# Fitting a minibinder to a HEPN domain

How does one small protein cover an oily patch without stranding the charges around it? Burying hydrocarbon is generally favorable, but a charged group stripped of its water needs a new partner. A mostly helical site on a bacterial RiboL-PSP-HEPN domain-containing protein poses this problem for an 87-residue minibinder.

Target sequence: MITKSYLFKTLNRLDKLYNDSTTDDKKIFYSKLALIELCGWIEETMDDIVLRCAKRCLKSPANQKFIKDEIIKPNSNFQYEAFRKMLMIVIGLATLEKIEKKLEKTDKISALKGDLGNLKTSRNRAAHTHTKGTLRTYDAPSKTKHDFDRIYALLTELDAELQRHKC

Starting binder: MKELTKEELLELARTKEYLAVMVLVEEGEDGPVLSIEIIVDDEEVGYQVVGSKEEIIAFMKEELVEDPELKSRRVRRRARRALNEYQ

The target's Phe29, Tyr30, Leu33 and Ile36 form a largely nonpolar surface, met by Met22, Glu37, Ile39 and Glu44 on the binder's strands. The target's acidic Glu37, Glu43, Glu44 and Asp47 face arginines on the binder's third helix, while target Arg13 and Arg123 add positive charge to the site.

All structures and binding changes here are computed by a model that predicts and rates each interface, and none is measured. Each variant is made from the incumbent, the best design so far, and compared with it.

## 1. p.Leu24Phe + p.Glu26Tyr + p.Arg81His

Predicted binding is essentially unchanged. On the binder's first strand, Phe24 only grazes target Ala127, and Tyr26 trades a salt bridge with target Lys32 for contact with His130. On the third helix, His81 gives up arginine's salt bridge to target Glu43 but hydrogen-bonds to Arg123. These changes may offset one another, and the starting design stays.

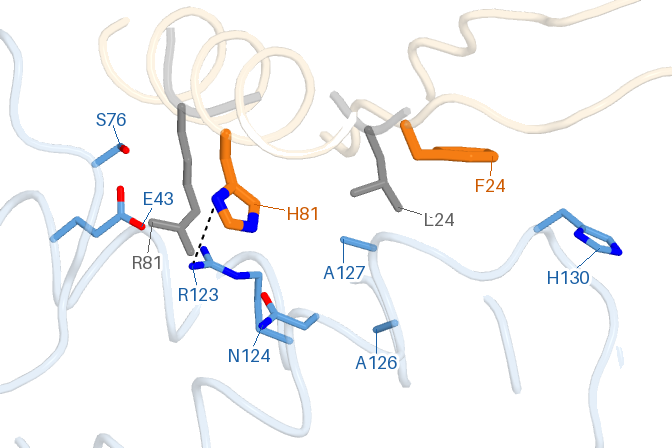
Binder p.Arg81His and p.Leu24Phe near target Glu43, Arg123, Ala127 and His130, with old side chains gray, new ones orange and target residues blue. Dashes in these pictures mark polar contacts in a single prediction; the text counts only contacts that most of the models share.

## 2. p.Glu3Ile + p.Lys6Ala + p.Arg80Lys

Predicted affinity decreases, and the variant is dropped. Binder Glu3 and Lys6, near the amino terminus, have no consistent target contact beforehand, and Arg80 in the third helix merely brushes target Lys73. The model cannot place the variant reliably, a result those sparse contacts do not explain.

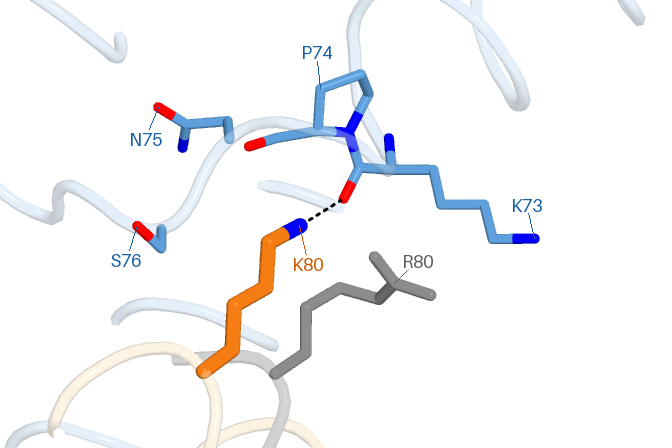
Binder p.Arg80Lys beside target Lys73, Pro74, Asn75 and Ser76.

## 3. p.Val50Thr

This substitution leaves predicted affinity about where it was. Neither valine nor the similarly shaped threonine engages the target steadily from this spot on the binder's third strand, which probably accounts for the indifference. The incumbent stands.

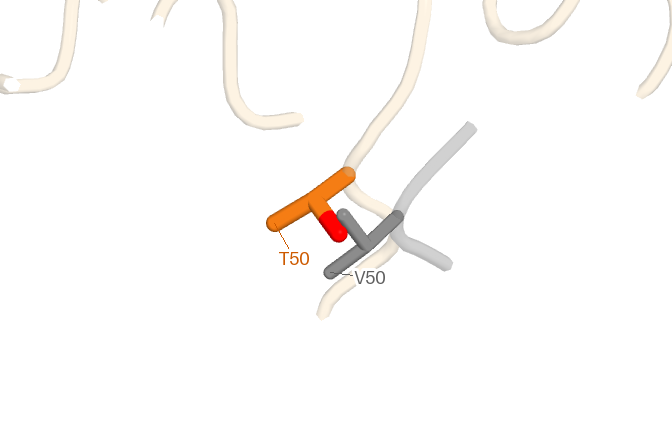
Binder p.Val50Thr, with no target residue near enough to draw.

## 4. p.Glu44Ile + p.Arg78Asn + p.Arg81Leu

The result is a large predicted gain. On the binder's third strand, Ile44 forfeits glutamate's hydrogen bond to target Tyr30 and lays a nonpolar side chain against Phe29. In the third helix, Asn78 loses the salt bridge to target Glu37 and makes only glancing contacts. Binder Leu81 rests against target Cys39 and Phe78, replacing an arginine that pairs with Glu43 but sits close to the like charge of Arg123.

Relieving that repulsion and removing an acid from the aromatic patch could both help, though neither is tested alone. All three substitutions carry forward.

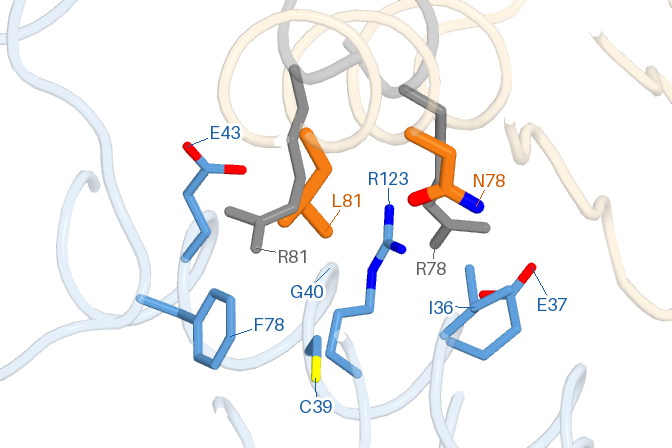
Binder p.Arg81Leu and p.Arg78Asn among target Glu37, Cys39, Glu43, Phe78 and Arg123.

## 5. p.Leu24Phe

On its own, this substitution is predicted to diminish binding. Binder Leu24 lies against target Ala127, whereas phenylalanine just skims Phe29. The binder shifts, breaking the salt bridges from its Glu26 to target Lys32 and from its Arg73 to target Glu44. The ring seems a poorer fit for this space, and leucine stays.

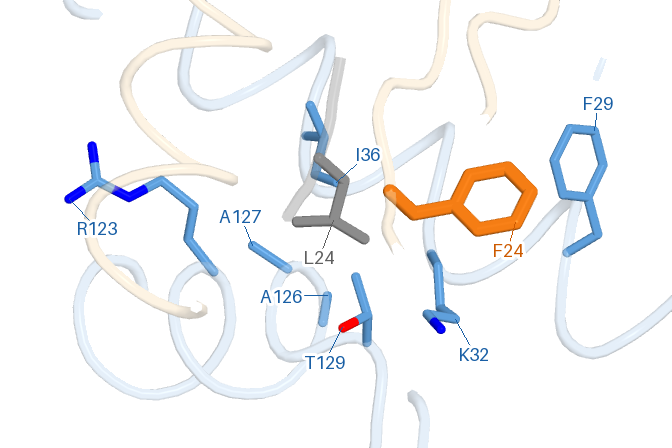
Binder p.Leu24Phe with target Phe29, Lys32, Ile36 and Ala127.

## 6. p.Ile44Asp + p.Arg73Leu + p.Leu81Arg

Predicted binding is sharply reduced, so the incumbent holds. With no dependable model of the complex, only the old contacts offer clues. An acid replaces binder Ile44 beside target Phe29, Leu73 cannot keep the salt bridge to target Glu44, and arginine returns where binder Leu81 meets target Cys39 and Phe78. Any of these could contribute.

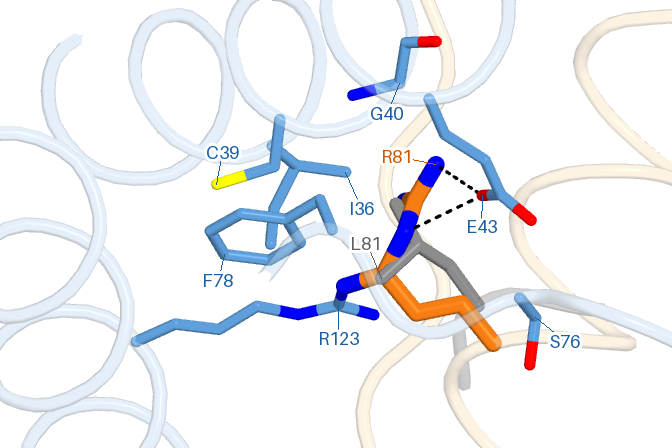
Binder p.Leu81Arg near target Cys39, Glu43, Phe78 and Arg123.

## 7. p.Leu19Phe + p.Glu26Tyr + p.Leu81His

Predicted affinity increases, making this variant the incumbent. In a shifted pose, binder His81 hydrogen-bonds to target Glu43 and nestles against Ser76 and Arg123. Histidine is polar but usually neutral, which may suit a spot between opposite charges. Binder Tyr26 again exchanges the bridge to target Lys32 for contact with His130.

In the binder's loop, Phe19 abandons leucine's contacts with target Thr10, Arg13 and Leu14, while neighboring Tyr18 reaches target Tyr6. Because binder Tyr26 and His81 also appear in variant 1 without a gain, the surrounding sequence probably matters.

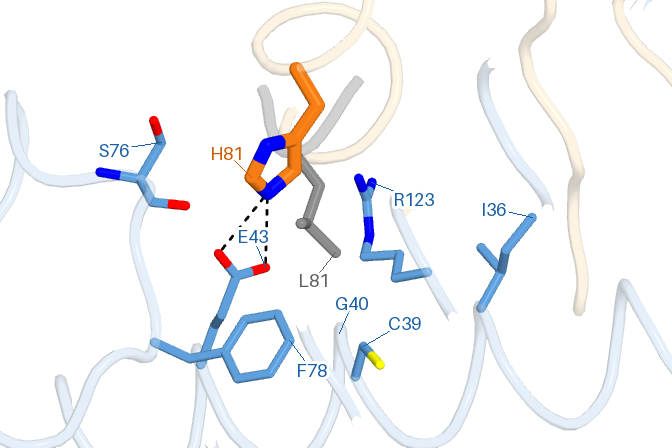
Binder p.Leu81His amid target Glu43, Ser76, Phe78 and Arg123.

## 8. p.Ile38Met + p.Ile39Val + p.Arg73Val

This combination brings a predicted loss and is set aside. On the second strand, binder Ile39 spans target Leu17, Phe29, Tyr30 and Leu33, but the shorter valine retains only Phe29. Binder Val73 loses arginine's salt bridge, now with target Asp48, and Met38 adds only a faint touch on target Phe29. Thinner nonpolar coverage and the missing charge pair are both plausible causes.

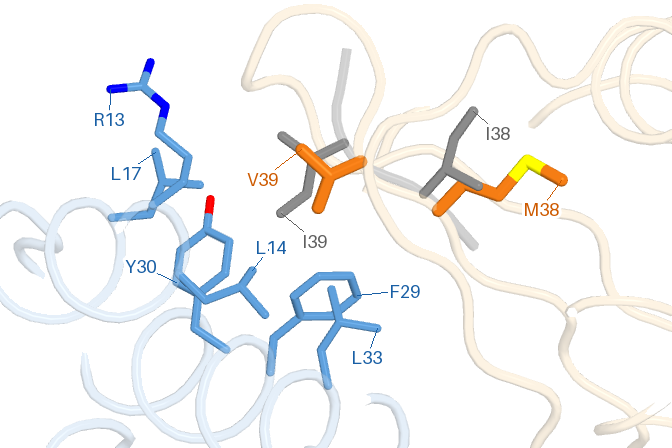
Binder p.Ile39Val and p.Ile38Met opposite target Leu17, Phe29, Tyr30 and Leu33.

## 9. p.His81Asp

Predicted binding is reduced. Binder His81 engages target Glu43, Ser76 and Arg123, while aspartate finds no lasting partner. It is shorter and negatively charged, so repulsion from target Glu43 may outweigh any attraction to Arg123. Histidine is retained.

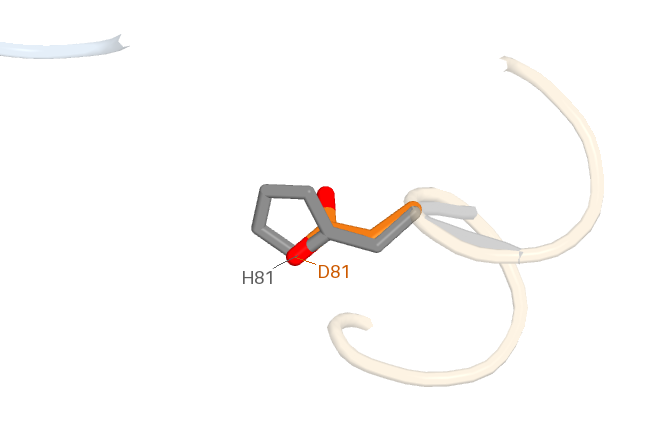
Binder p.His81Asp, with the old binder overlaid on the new pose and no target residue close enough to draw.

## 10. p.Tyr18Leu + p.Glu37Leu + p.His81Phe

A large predicted loss follows. Binder Leu18 lacks tyrosine's contact with target Tyr6, while Leu37, on the second strand, still meets target Phe29. Binder Phe81 leans on target Arg123 and Ala127 but cannot reproduce histidine's hydrogen bond to Glu43. The pose moves, and the backbone of binder Val21 lets go of target Glu37. Losing these polar anchors may be part of the cost, and nothing is kept.

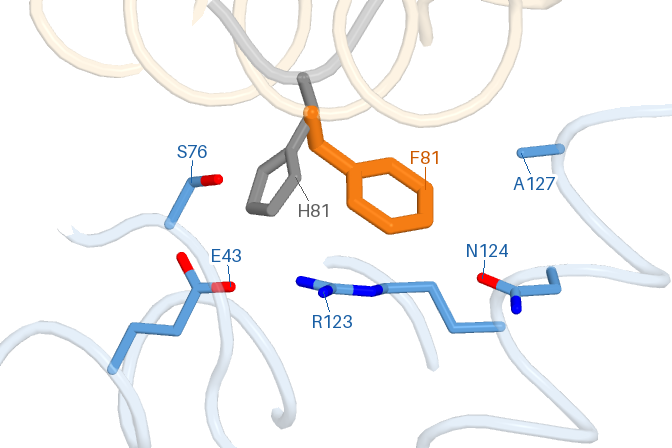
Binder p.His81Phe alongside target Glu43, Ser76, Arg123 and Ala127.

## 11. p.Glu37Arg + p.Arg77Pro + p.Glu85Arg

Predicted affinity decreases steeply, leaving the incumbent in place. Binder Arg77 forms salt bridges with target Glu44 and Asp47, whereas proline makes no stable contact and may distort the third helix, since it lacks a backbone amide hydrogen. Binder Arg73 also loses target Asp48. Meanwhile, binder Arg37 keeps target Phe29, and Arg85 hydrogen-bonds to target Asn124 and His128. Proline is thus the likeliest cause, although it is not isolated.

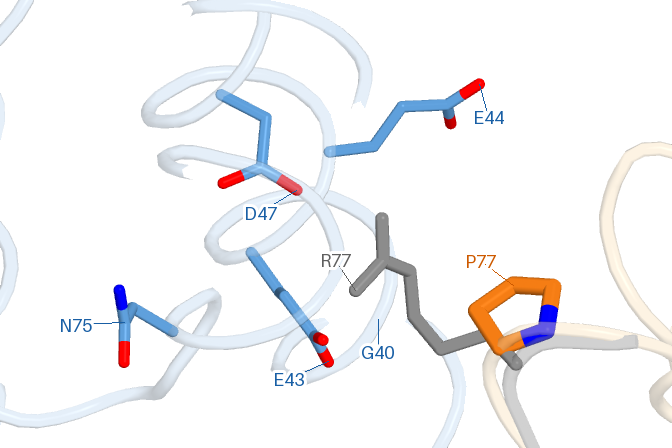
Binder p.Arg77Pro facing target Glu43, Glu44 and Asp47.

## 12. p.Met22Trp + p.Tyr26Asn + p.Ile44Glu

Together these are predicted to diminish binding greatly, and none is adopted. On the binder's first strand, Trp22 keeps methionine's target partners, Phe29, Lys32, Leu33 and Ile36, and Asn26 still touches target His130. Binder Glu44 regains its hydrogen bond to target Tyr30 but leaves Phe29, and binder Ile39 slips off target Leu17 and Phe29. Poorer coverage of the nonpolar patch may be responsible, whether it comes from the acid or from tryptophan's bulk.

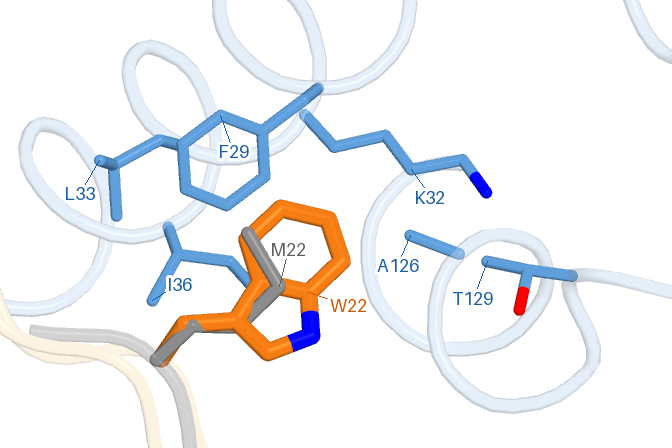
Binder p.Met22Trp against target Phe29, Lys32, Leu33 and Ile36.

## 13. p.Asp42Pro + p.Ile44Met + p.Arg73Val

Predicted binding is greatly reduced, and the incumbent remains. The variant's placement is too uncertain to read contacts from. Proline cannot replace the salt bridge from binder Asp42, in a loop, to target Arg13, nor can valine replace the one from binder Arg73 to target Asp48. Those losses may matter, as may putting flexible methionine where binder Ile44 covers target Phe29 and Tyr30.

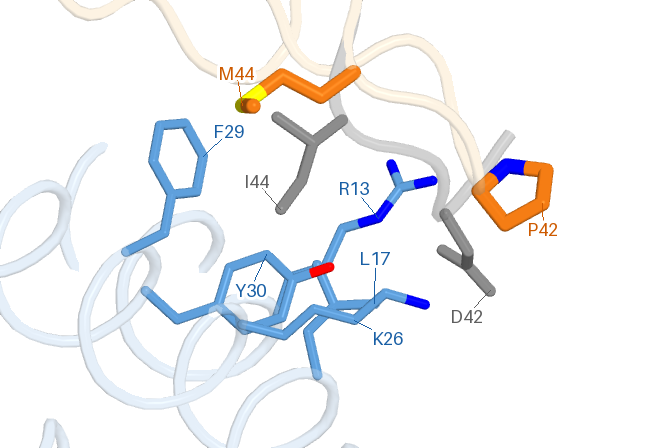
Binder p.Ile44Met and p.Asp42Pro near target Arg13, Leu17, Phe29 and Tyr30.

## 14. p.Met22Trp + p.Ile39Tyr + p.His81Lys

The predicted loss is large, and the variant is discarded. Binder Met22 and Ile39 both contact target Phe29 and Leu33 in the incumbent, so enlarging both could crowd that surface. Binder Lys81 would also restore positive charge near target Arg123. These remain guesses, because no trustworthy arrangement of the complex emerges.

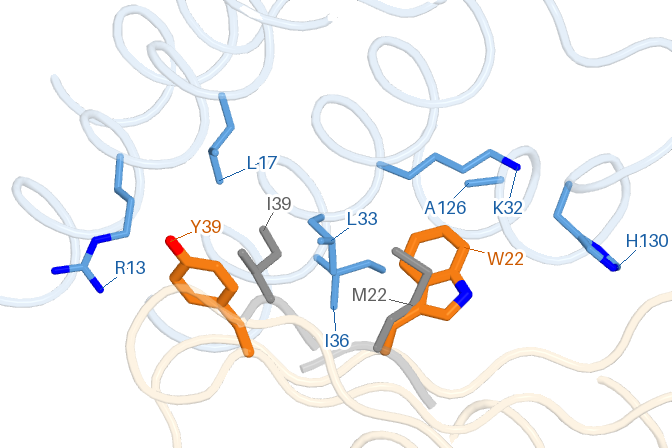
Binder p.Met22Trp and p.Ile39Tyr with target Leu17, Lys32, Leu33 and Ile36.

## 15. p.Met22Ser + p.Glu37Leu + p.His81Tyr

Here predicted affinity decreases sharply. Of methionine's target partners, little Ser22 keeps only Leu33. Binder Leu37 stays on target Phe29, and Tyr81 hydrogen-bonds to target Arg123 instead of Glu43. The binder shifts, and its Ile39 loses target Leu17 and Phe29, again suggesting a poorly covered patch. None of the substitutions carries forward.

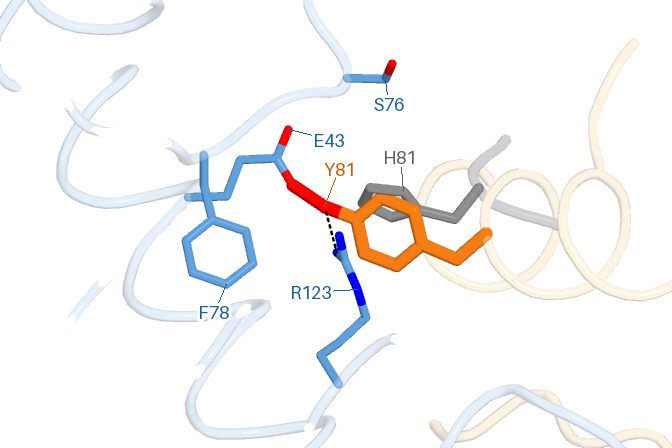
Binder p.His81Tyr beside target Glu43, Ser76, Phe78 and Arg123.

## 16. p.Val21Thr

This substitution is predicted to boost binding, and it is kept. Threonine preserves the backbone hydrogen bond from this binder loop position to target Glu37. The new contacts belong to nearby binder Tyr18, which now hydrogen-bonds to target Thr10 and Glu37. Swapping a methyl for a hydroxyl may help the loop settle against this polar surface, so the benefit looks indirect.

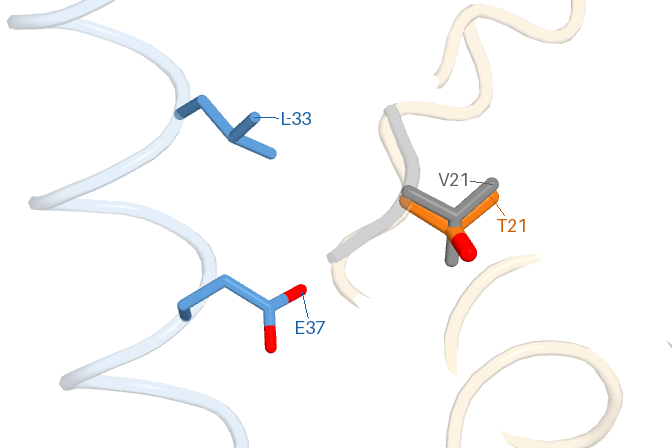
Binder p.Val21Thr next to target Leu33 and Glu37.

## What this target asks of a binder

Variant 16 is the best design overall, with a confidently modelled interface and a large predicted gain over the start. It carries p.Leu19Phe + p.Val21Thr + p.Glu26Tyr + p.Glu44Ile + p.Arg78Asn + p.Arg81His.

Final binder: MKELTKEELLELARTKEYFATMVLVYEGEDGPVLSIEIIVDDEIVGYQVVGSKEEIIAFMKEELVEDPELKSRRVRRNARHALNEYQ

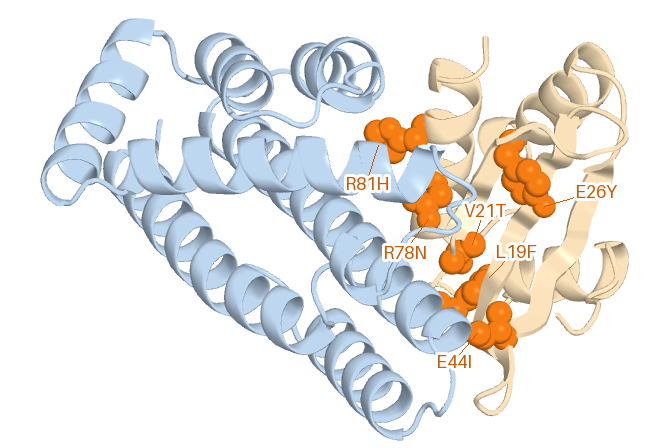
The whole final complex, with the target pale blue, the binder pale orange and side chains that differ from the start as orange spheres.

The predictions favor medium-sized nonpolar side chains on the binder's strands: Met22, Ile39 and Ile44 over the patch around target Phe29, and Leu24 against target Ala127. Around this core they favor matched charges, with binder Arg73, Arg74 and Arg77 facing target Glu37, Glu44, Asp47 and Asp48, and binder Asp42 paired with target Arg13. Polar, largely neutral residues complete the interface: binder His81 between target Glu43 and Arg123, Thr21 and Tyr18 by target Glu37, and Tyr26 against target His130.

Single substitutions support threonine at binder position 21 and argue against phenylalanine at 24 or aspartate at 81. The other warnings come from combined substitutions and are less certain. On that evidence, the predictions favor keeping acids away from binder position 44, holding 22 and 39 at their present size, avoiding positive charge or larger rings at 81, and preserving the arginines at 73 and 77 in a helix free of proline.